Q: Which surface of the target does this nanobody cover?

A: The target is an acyl carrier protein from Yersiniaceae. The binder covers its N-terminus, an acidic helix near its C-terminus and the loop that follows. All structures and outcomes here are computed predictions, not measurements.

Q: The target sequence is: MTIEHSHFCWLLDELTQIRSYAGQAQCIDRQSRLIIDLHLDSLEMLELVSSVEKYSQQPLEDRIWMEWYRVQDVLDYLVEASTVPEIVS

The starting binder is: QWQLVESGGGLVQAGGSLRLSCTASGFTGRIAGMGWYRQTAGNEREWVAFIYRRIGPRYADSVKGRFTISRDNAKNTVYLQMNSLKPEDTAVYYCATTELKDGDLKKYWGQGTPVTVSS

This is the structural model for those sequences.
């Protein structure tokens, strides 16, 4: 299990939970478009942003998530965020 | 074969400035971030500053406001502008890169560039 795959599994699970009301049977992959293919509305996008912020333990700036188009863009952010050192005890 | 070529560094008086550079070549995967760690004798390497493709620049608290990291994507080169240097900044500065290849992250190190800040 690669680091990238582990982040991808978390992201798939999260996207599935965010969309649970819609009876979401469609497959989600890295190329899926957040708005066009997954039909996230503005509230669901903000829910995703909040979840990513908690998961990565990094503040998520608007300039970053406002450019997210596909699932791959979110995954790329998660991989990079995992490499940022944090102050821990 | 991969290569990290460092330049810059040297001796400077407190309050002075130096600029480090690091050029990456020969990597087959995606470079997720590049930047510097530093190390004094008998201590662990300390993260200083990195610039990431999506996230952009990040700095250790001890250098915020004094150091600026930037990237020239055309040359695959990053620069660390170090201003208002203090004797506490004296260390060997190691260029580092984080490569994403086949789904895994791997860190690579340069040879190190000594920086001495005299009082």
């Amino acid at each position: 299990m690669t680091i990238e795959h582990s982040h991808f599994c978390w992201l798939l699970d999260e996207l599935t939970q965010i969309r649970s009301y819609a009876g979401q049977a469609q497959c989600i992959d890295r190329q899926s478009r957040l708005i066009i293919d997954l039909h996230l509305d503005s509230l669901e996008m903000l829910e995703l942003v909040s979840s990513v912020e908690k998961y990565s333990q990094q503040p998520l700036e608007d300039r970053i998530w406002m450019e997210w188009y596909r699932v791959q863009d979110v995954l790329d952010y998660l991989v990079e965020a995992s490499t940022v050192p944090e102050i821990v005890s | 074969q991969w290569q990290l070529v460092e330049s810059g560094g040297g001796l400077v008086q407190a309050g002075g400035s130096l600029r480090l550079s690091c050029t990456a070549s020969g990597f087959t995967g995606r470079i997720a971030g590049m930047g510097w760690y530093r190390q004094t004798a008998g201590n662990e390497r300390e993260w200083v500053a990195f610039i990431y493709r999506r996230i952009g620049p990040r700095y250790a608290d001890s250098v915020k406001g004094r150091f600026t990291i930037s990237r020239d994507n055309a040359k695959n080169t990053v620069y660390l502008q170090m201003n208002s240097l203090k004797p506490e900044d004296t260390a060997v500065y190691y260029c580092a890169t984080t490569e994403l290849k086949d789904g895994d992250l791997k860190k690579y190190w340069g040879q190190g560039t000594p920086v001495t800040v005299s009082s």

Numbering runs sequentially along each chain, with no antibody scheme. Each round mutates the parent, the best binder so far, and is compared with it. In CDR3, Leu100 rests against target Glu4 and Val79. Does Leu100 to Tyr strengthen the binder's hold?

A: No, predicted binding gets far weaker, and no reliable bound arrangement emerges. The aromatic ring may be too large for this spot.

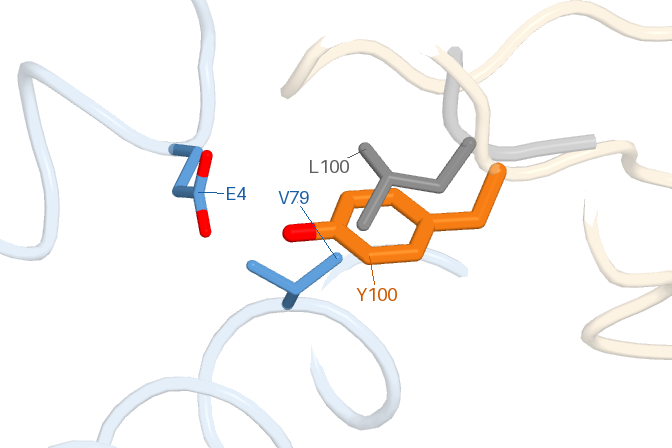
Leu100 to Tyr, with the old side chain gray, the new one orange, and target Glu4 and Val79 blue. Throughout, dashed lines are the polar contacts of just the one model drawn; only those that persist from model to model count as bonds in the text.

Q: In CDR2, Ile55 lies against target Tyr77, Glu80 and Ala81, and its backbone hydrogen-bonds to Arg63 and Glu80. How does Ile55 to Leu look?

A: Promising: predicted binding improves, and this becomes the parent. Leucine loses the bond to target Arg63 but keeps the rest and reaches Gln58, which also gains a hydrogen bond from binder Arg58. Branching farther from the backbone may fit better here.

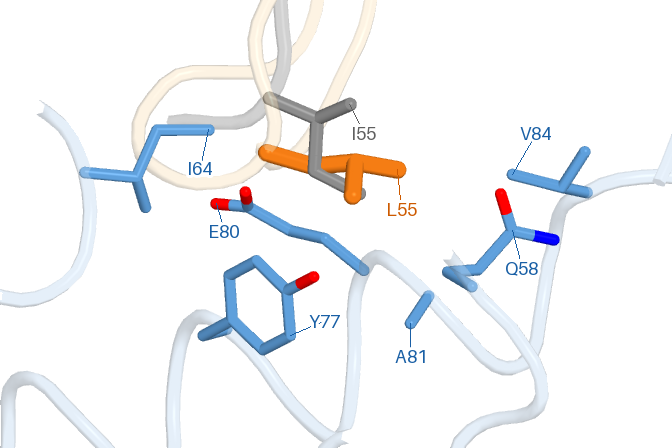
Ile55 to Leu among target Gln58, Tyr77, Glu80 and Ala81.

Q: Arg54 lies beside Leu55 along the acidic helix, forming a salt bridge with target Asp73. Sort Arg54 to Asn plus Leu55 to Val: stronger binder, weaker binder or no change?

A: A much weaker binder is predicted, with no dependable placement. Lost charge and shorter reach could both matter, but their effects cannot be separated.

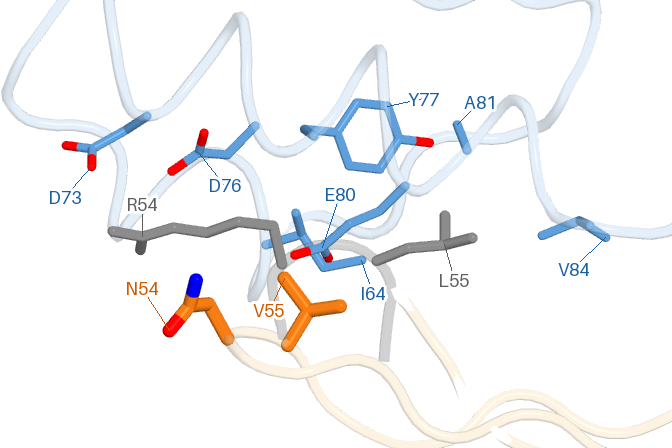
Arg54 to Asn and Leu55 to Val near target Asp73, Asp76, Tyr77 and Glu80.

Q: The backbone of Gly103, in CDR3, hydrogen-bonds to target Thr2 and the backbones of Ile3 and Glu4. Does Gly103 to Lys tighten the hold?

A: No, computed binding falls sharply, and the complex becomes uncertain. Such close backbone pairing probably depends on glycine's small size and flexibility.

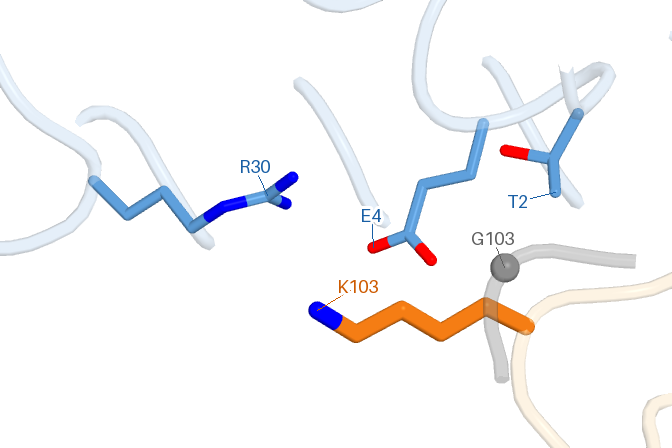
Gly103 to Lys beside target Thr2, Glu4 and Arg30.

Q: Arg53, in CDR2, only grazes target Glu80. How does Arg53 to Lys look?

A: Unremarkable, with predicted binding about the same, so the parent stays. Lysine is just as marginal a contact, and either positive side chain seems to serve.

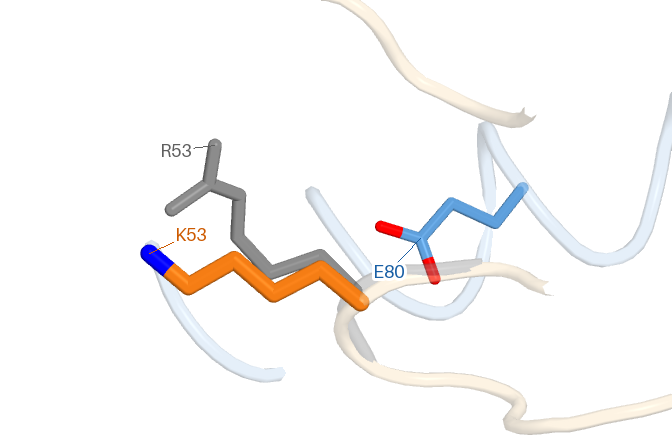
Arg53 to Lys near target Glu80.

Q: Its neighbor Tyr52 sits against target Glu80 and Val84 and hydrogen-bonds to Thr83. Is Tyr52 to Val stronger, weaker or no change?

A: Far weaker in the prediction, with no convincing docked position. Valine has no hydroxyl and probably cannot span the surface the ring covers.

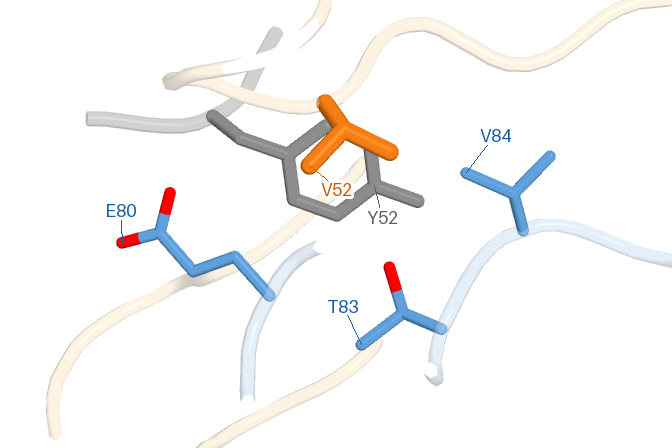
Tyr52 to Val beside target Glu80, Thr83 and Val84.

Q: In CDR3, Thr98 just brushes target Thr83, while Leu100 contacts target Glu4 and Val79. Does Thr98 to Ile with Leu100 to Val strengthen binding?

A: Yes, predicted binding strengthens, and both mutations carry forward. Ile98 settles against target Thr83, while Val100 scarcely reaches the old partners. Binder framework residue Tyr37 gains contacts with target Pro85 and Val88. Added nonpolar packing may explain the gain, though neither mutation can take the credit alone.

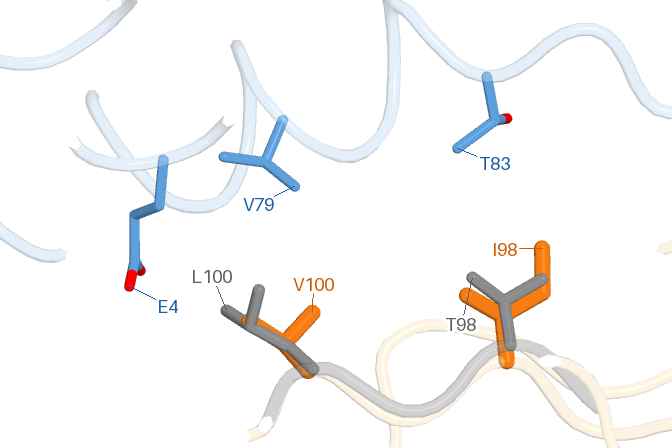
Thr98 to Ile and Leu100 to Val with target Glu4, Val79 and Thr83.

Q: Binder Arg30, in CDR1, leans on target Asp76 and forms salt bridges with both Asp76 and Glu80. How does Arg30 to Lys look?

A: Poor; modelled binding deteriorates. Lysine retains only the bridge to target Asp76. Arginine's broad guanidinium group is probably better at engaging two carboxylates at once.

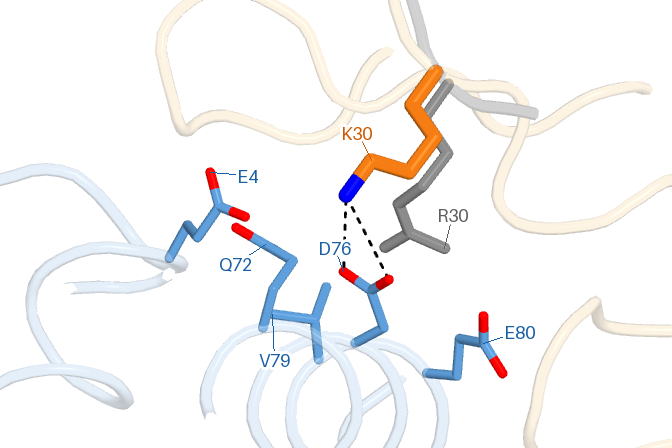
Binder Arg30 to Lys near target Glu4, Asp76 and Glu80.

Q: Binder Arg30 holds those two acids, and Tyr52 contacts target Glu80 and Thr83. Which bin takes Arg30 to Asn plus Tyr52 to Arg?

A: Weaker binder, by a wide predicted margin. Asn30 makes no lasting contact, and Arg52 keeps the packing but lacks the hydrogen bond to target Thr83. The new positive charge apparently cannot make up for these losses.

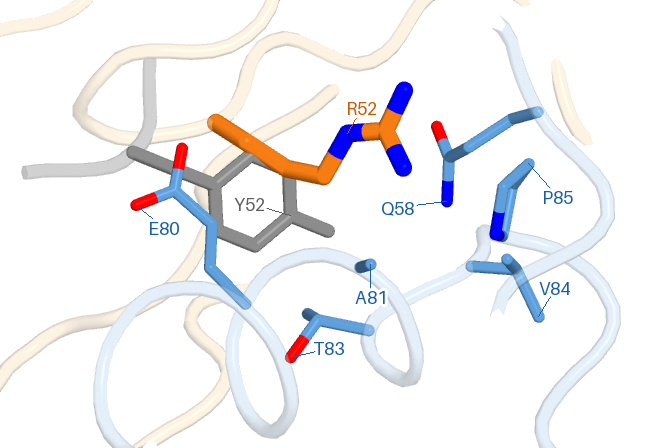
Tyr52 to Arg near target Glu80, Thr83 and Val84.

Q: Ala32, in CDR1, touches target Glu80. Does Ala32 to Val improve the hold?

A: Yes, computed binding strengthens, giving a new parent. Valine touches both target Glu80 and Thr83, plausibly filling a small gap. Binder Arg30 also trades its bridge to target Glu80 for one to Glu4, and comes near the like-charged Arg30 of the target.

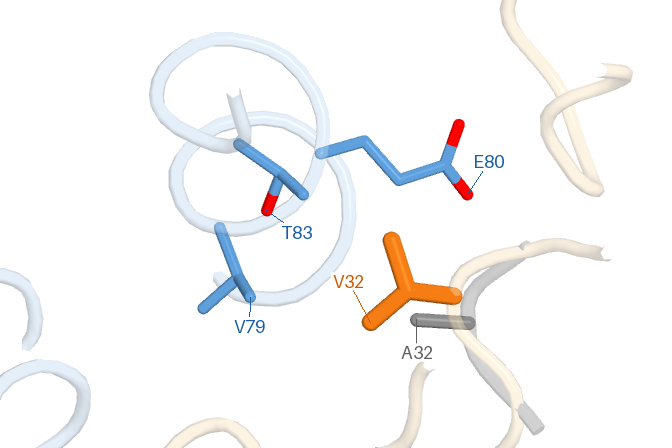
Ala32 to Val beside target Val79, Glu80 and Thr83.

Q: Binder Arg30 now pairs with target Glu4 and Asp76, and Ile98 rests on target Thr83. How does Arg30 to Ser with Ile98 to Leu look?

A: Very poor; predicted binding drops steeply. Leu98 still meets target Thr83, but Ser30 has no stable partner. The missing salt bridges are a likely cause, although this round does not isolate them.

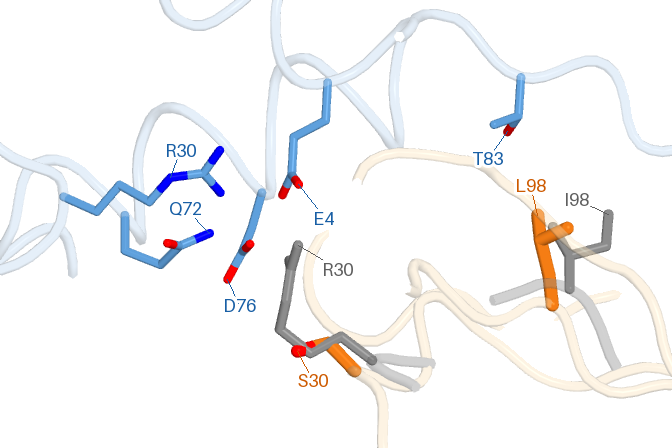
Binder Arg30 to Ser and Ile98 to Leu with target Glu4, Asp76 and Thr83.

Q: Phe50, in CDR2, lies against target Pro85. Is Phe50 to Ser stronger, weaker or no change?

A: Much weaker, as modelled. Serine makes no consistent contact, and binder Tyr37 loses its hydrogen bond to the target Pro85 backbone. Aromatic rings pack well on proline, so Phe50 may help seat this loop.

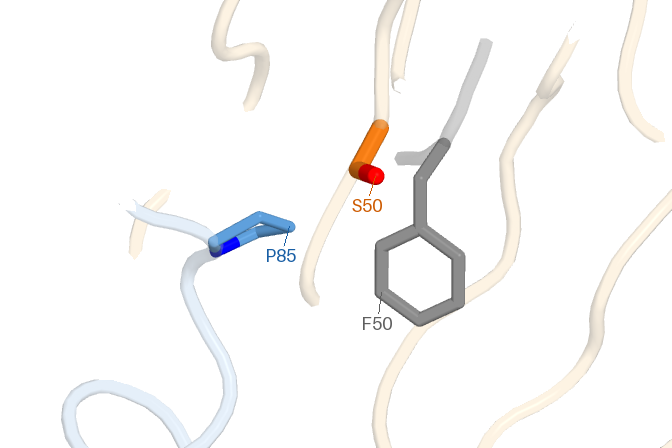
Phe50 to Ser beside target Pro85.

Q: Gly56, also in CDR2, hardly reaches target Arg63. Does Gly56 to Tyr strengthen binding?

A: No, it is predicted to get far weaker. Tyrosine packs against and hydrogen-bonds to target Glu61 and Arg63, yet binder Tyr37, Lys107 and Trp109 lose contacts with target Ile87 or Val88. The local gain may come from shifting the binder away from the target's tail.

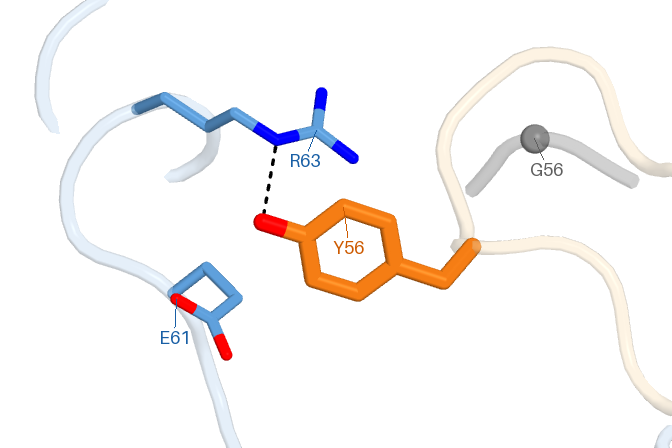
Gly56 to Tyr with target Glu61 and Arg63.

Q: In this parent, Arg53 still only skims target Glu80. How does Arg53 to Lys look here?

A: Unremarkable, with computed binding essentially unchanged, and arginine stays. Lysine skims the same residue, suggesting again that this position is peripheral.

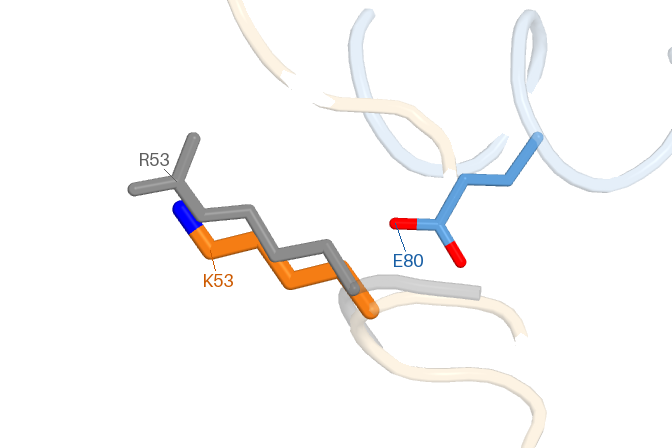
Arg53 to Lys beside target Glu80.

Q: Tyr52 now contacts target Glu80 and Pro85 and hydrogen-bonds to the Thr83 backbone. Which bin fits Tyr52 to Thr?

A: Weaker binder, with a large predicted loss and no well-defined complex. Threonine offers a hydroxyl, but presumably on too short a side chain to replace tyrosine's.

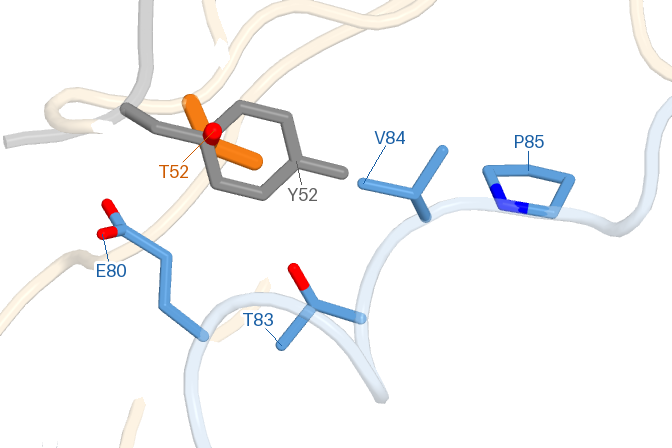
Tyr52 to Thr near target Glu80, Thr83 and Pro85.

Q: While Tyr52 meets that patch, Asp104 in CDR3 touches target Thr2 and hydrogen-bonds to the Ile3 backbone. Does Tyr52 to Asn with Asp104 to Ser tighten the hold?

A: No, expected binding is far weaker, and the binder's placement is unresolved. Losing the ring could suffice, given the other Tyr52 variants, so the effect of Ser104 remains unknown.

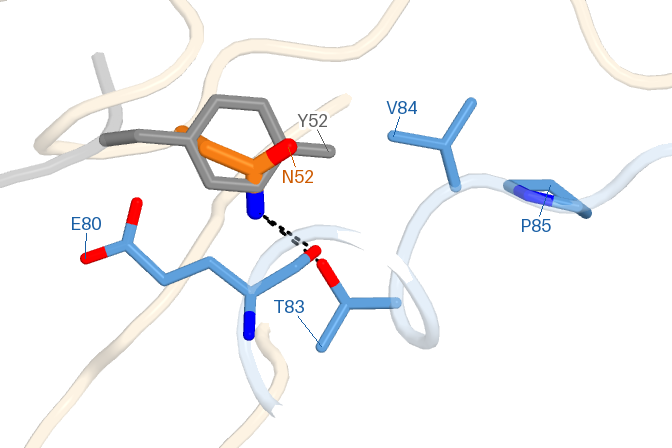
Tyr52 to Asn near target Glu80, Thr83 and Pro85.

Q: Arg54 now forms salt bridges with target Asp76 and Glu80, and Leu105, in CDR3, lies against target Ile3 and Thr83. How does Arg54 to Lys with Leu105 to Phe look?

A: Poor; predicted binding deteriorates greatly. Lys54 gives up both bridges for one to target Glu67, while Phe105 adds contacts with target Val79 and Ser82. The lost bridges may outweigh the extra packing, or the ring may crowd the site.

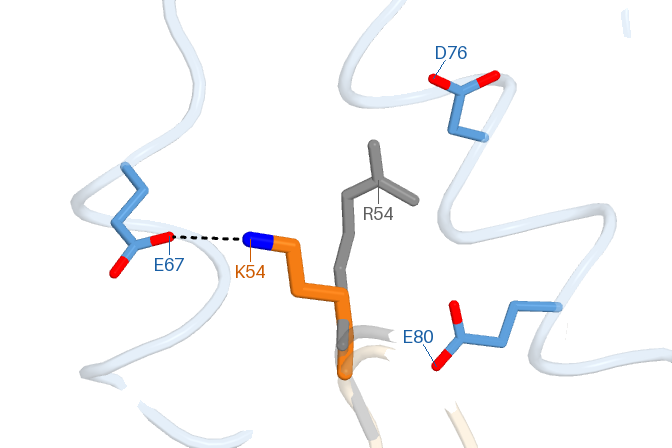
Arg54 to Lys among target Glu67, Asp76 and Glu80.

Q: Tyr52 sits by target Glu80, Thr83 and Pro85, and Asp104 by target Thr2 and Ile3. Sort Tyr52 to Arg plus Asp104 to Glu: stronger, weaker or no change?

A: Far weaker by prediction, with no trustworthy structure to inspect. Removing tyrosine is again a plausible cause, and the longer glutamate might also misplace the carboxylate.

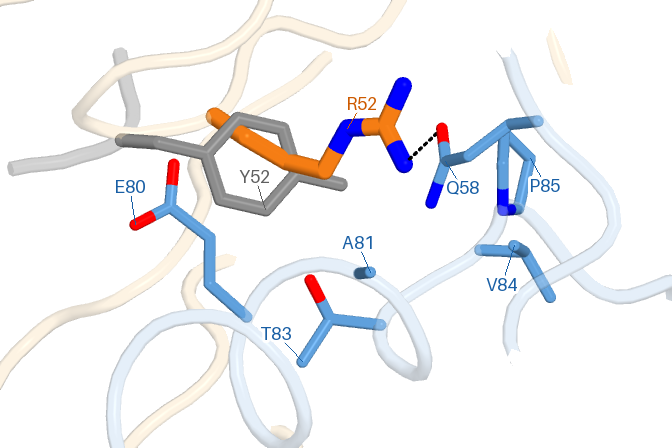
Tyr52 to Arg beside target Glu80, Thr83 and Pro85.

Q: Val100 lightly touches target Glu4 and Val79, and Gly103 pairs with the backbone of target Ile3 and Glu4. Does Val100 to His with Gly103 to Tyr strengthen binding?

A: No, modelled binding gets much weaker. His100 meets target Glu4 and Tyr103 lies against target Thr2 and Arg30, but the backbone pairing disappears. The added bulk probably pushes the chains apart, though either mutation could contribute.

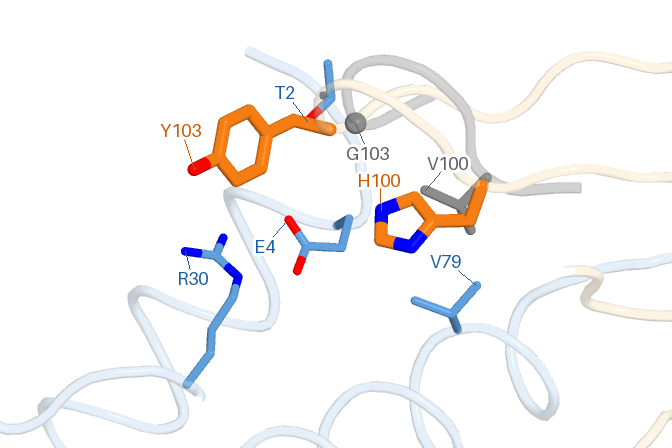
Val100 to His and Gly103 to Tyr with target Thr2, Glu4, Arg30 and Val79.

Q: Which design ranks best overall?

A: The one carrying Ala32 to Val, Ile55 to Leu, Thr98 to Ile and Leu100 to Val. It is predicted to bind far better than the start, with a confidently modelled interface.

Its sequence is: QWQLVESGGGLVQAGGSLRLSCTASGFTGRIVGMGWYRQTAGNEREWVAFIYRRLGPRYADSVKGRFTISRDNAKNTVYLQMNSLKPEDTAVYYCATIEVKDGDLKKYWGQGTPVTVSS

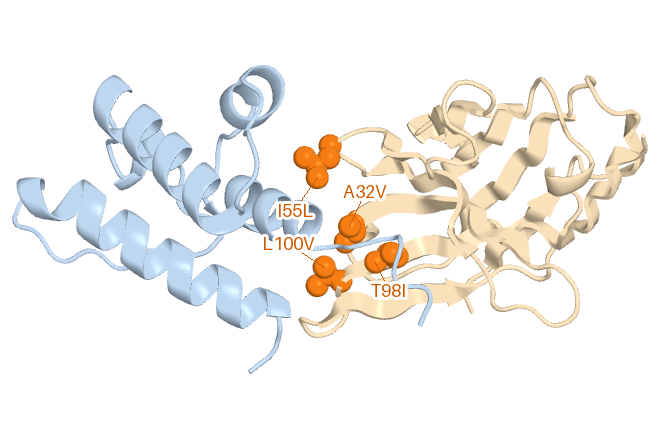
The whole final complex, with the target pale blue, the binder pale orange and side chains that differ from the start as orange spheres.

Q: What does this target want from a binder?

A: The predictions favor arginines at binder positions 30 and 54, facing the target acids Glu4, Asp76 and Glu80. Even lysine falls short at 30, while the evidence at 54 comes only from paired mutations. Position 53 accepts either.

They also favor aromatic rings at binder Phe50 and Tyr52, against target Pro85, with the tyrosine bonding to the target Thr83 backbone. Modest nonpolar side chains suit the surroundings: binder Val32, Leu55, and Ile98 together with Val100. Glycine at binder position 103 appears to let CDR3 pair with the target's N-terminal backbone.

The changes to avoid, on these predictions, are shortening the two arginines, removing either ring, and putting bulky side chains at binder positions 56, 100 or 103. A new local contact can come with losses elsewhere, so each mutation needs judging across the whole interface.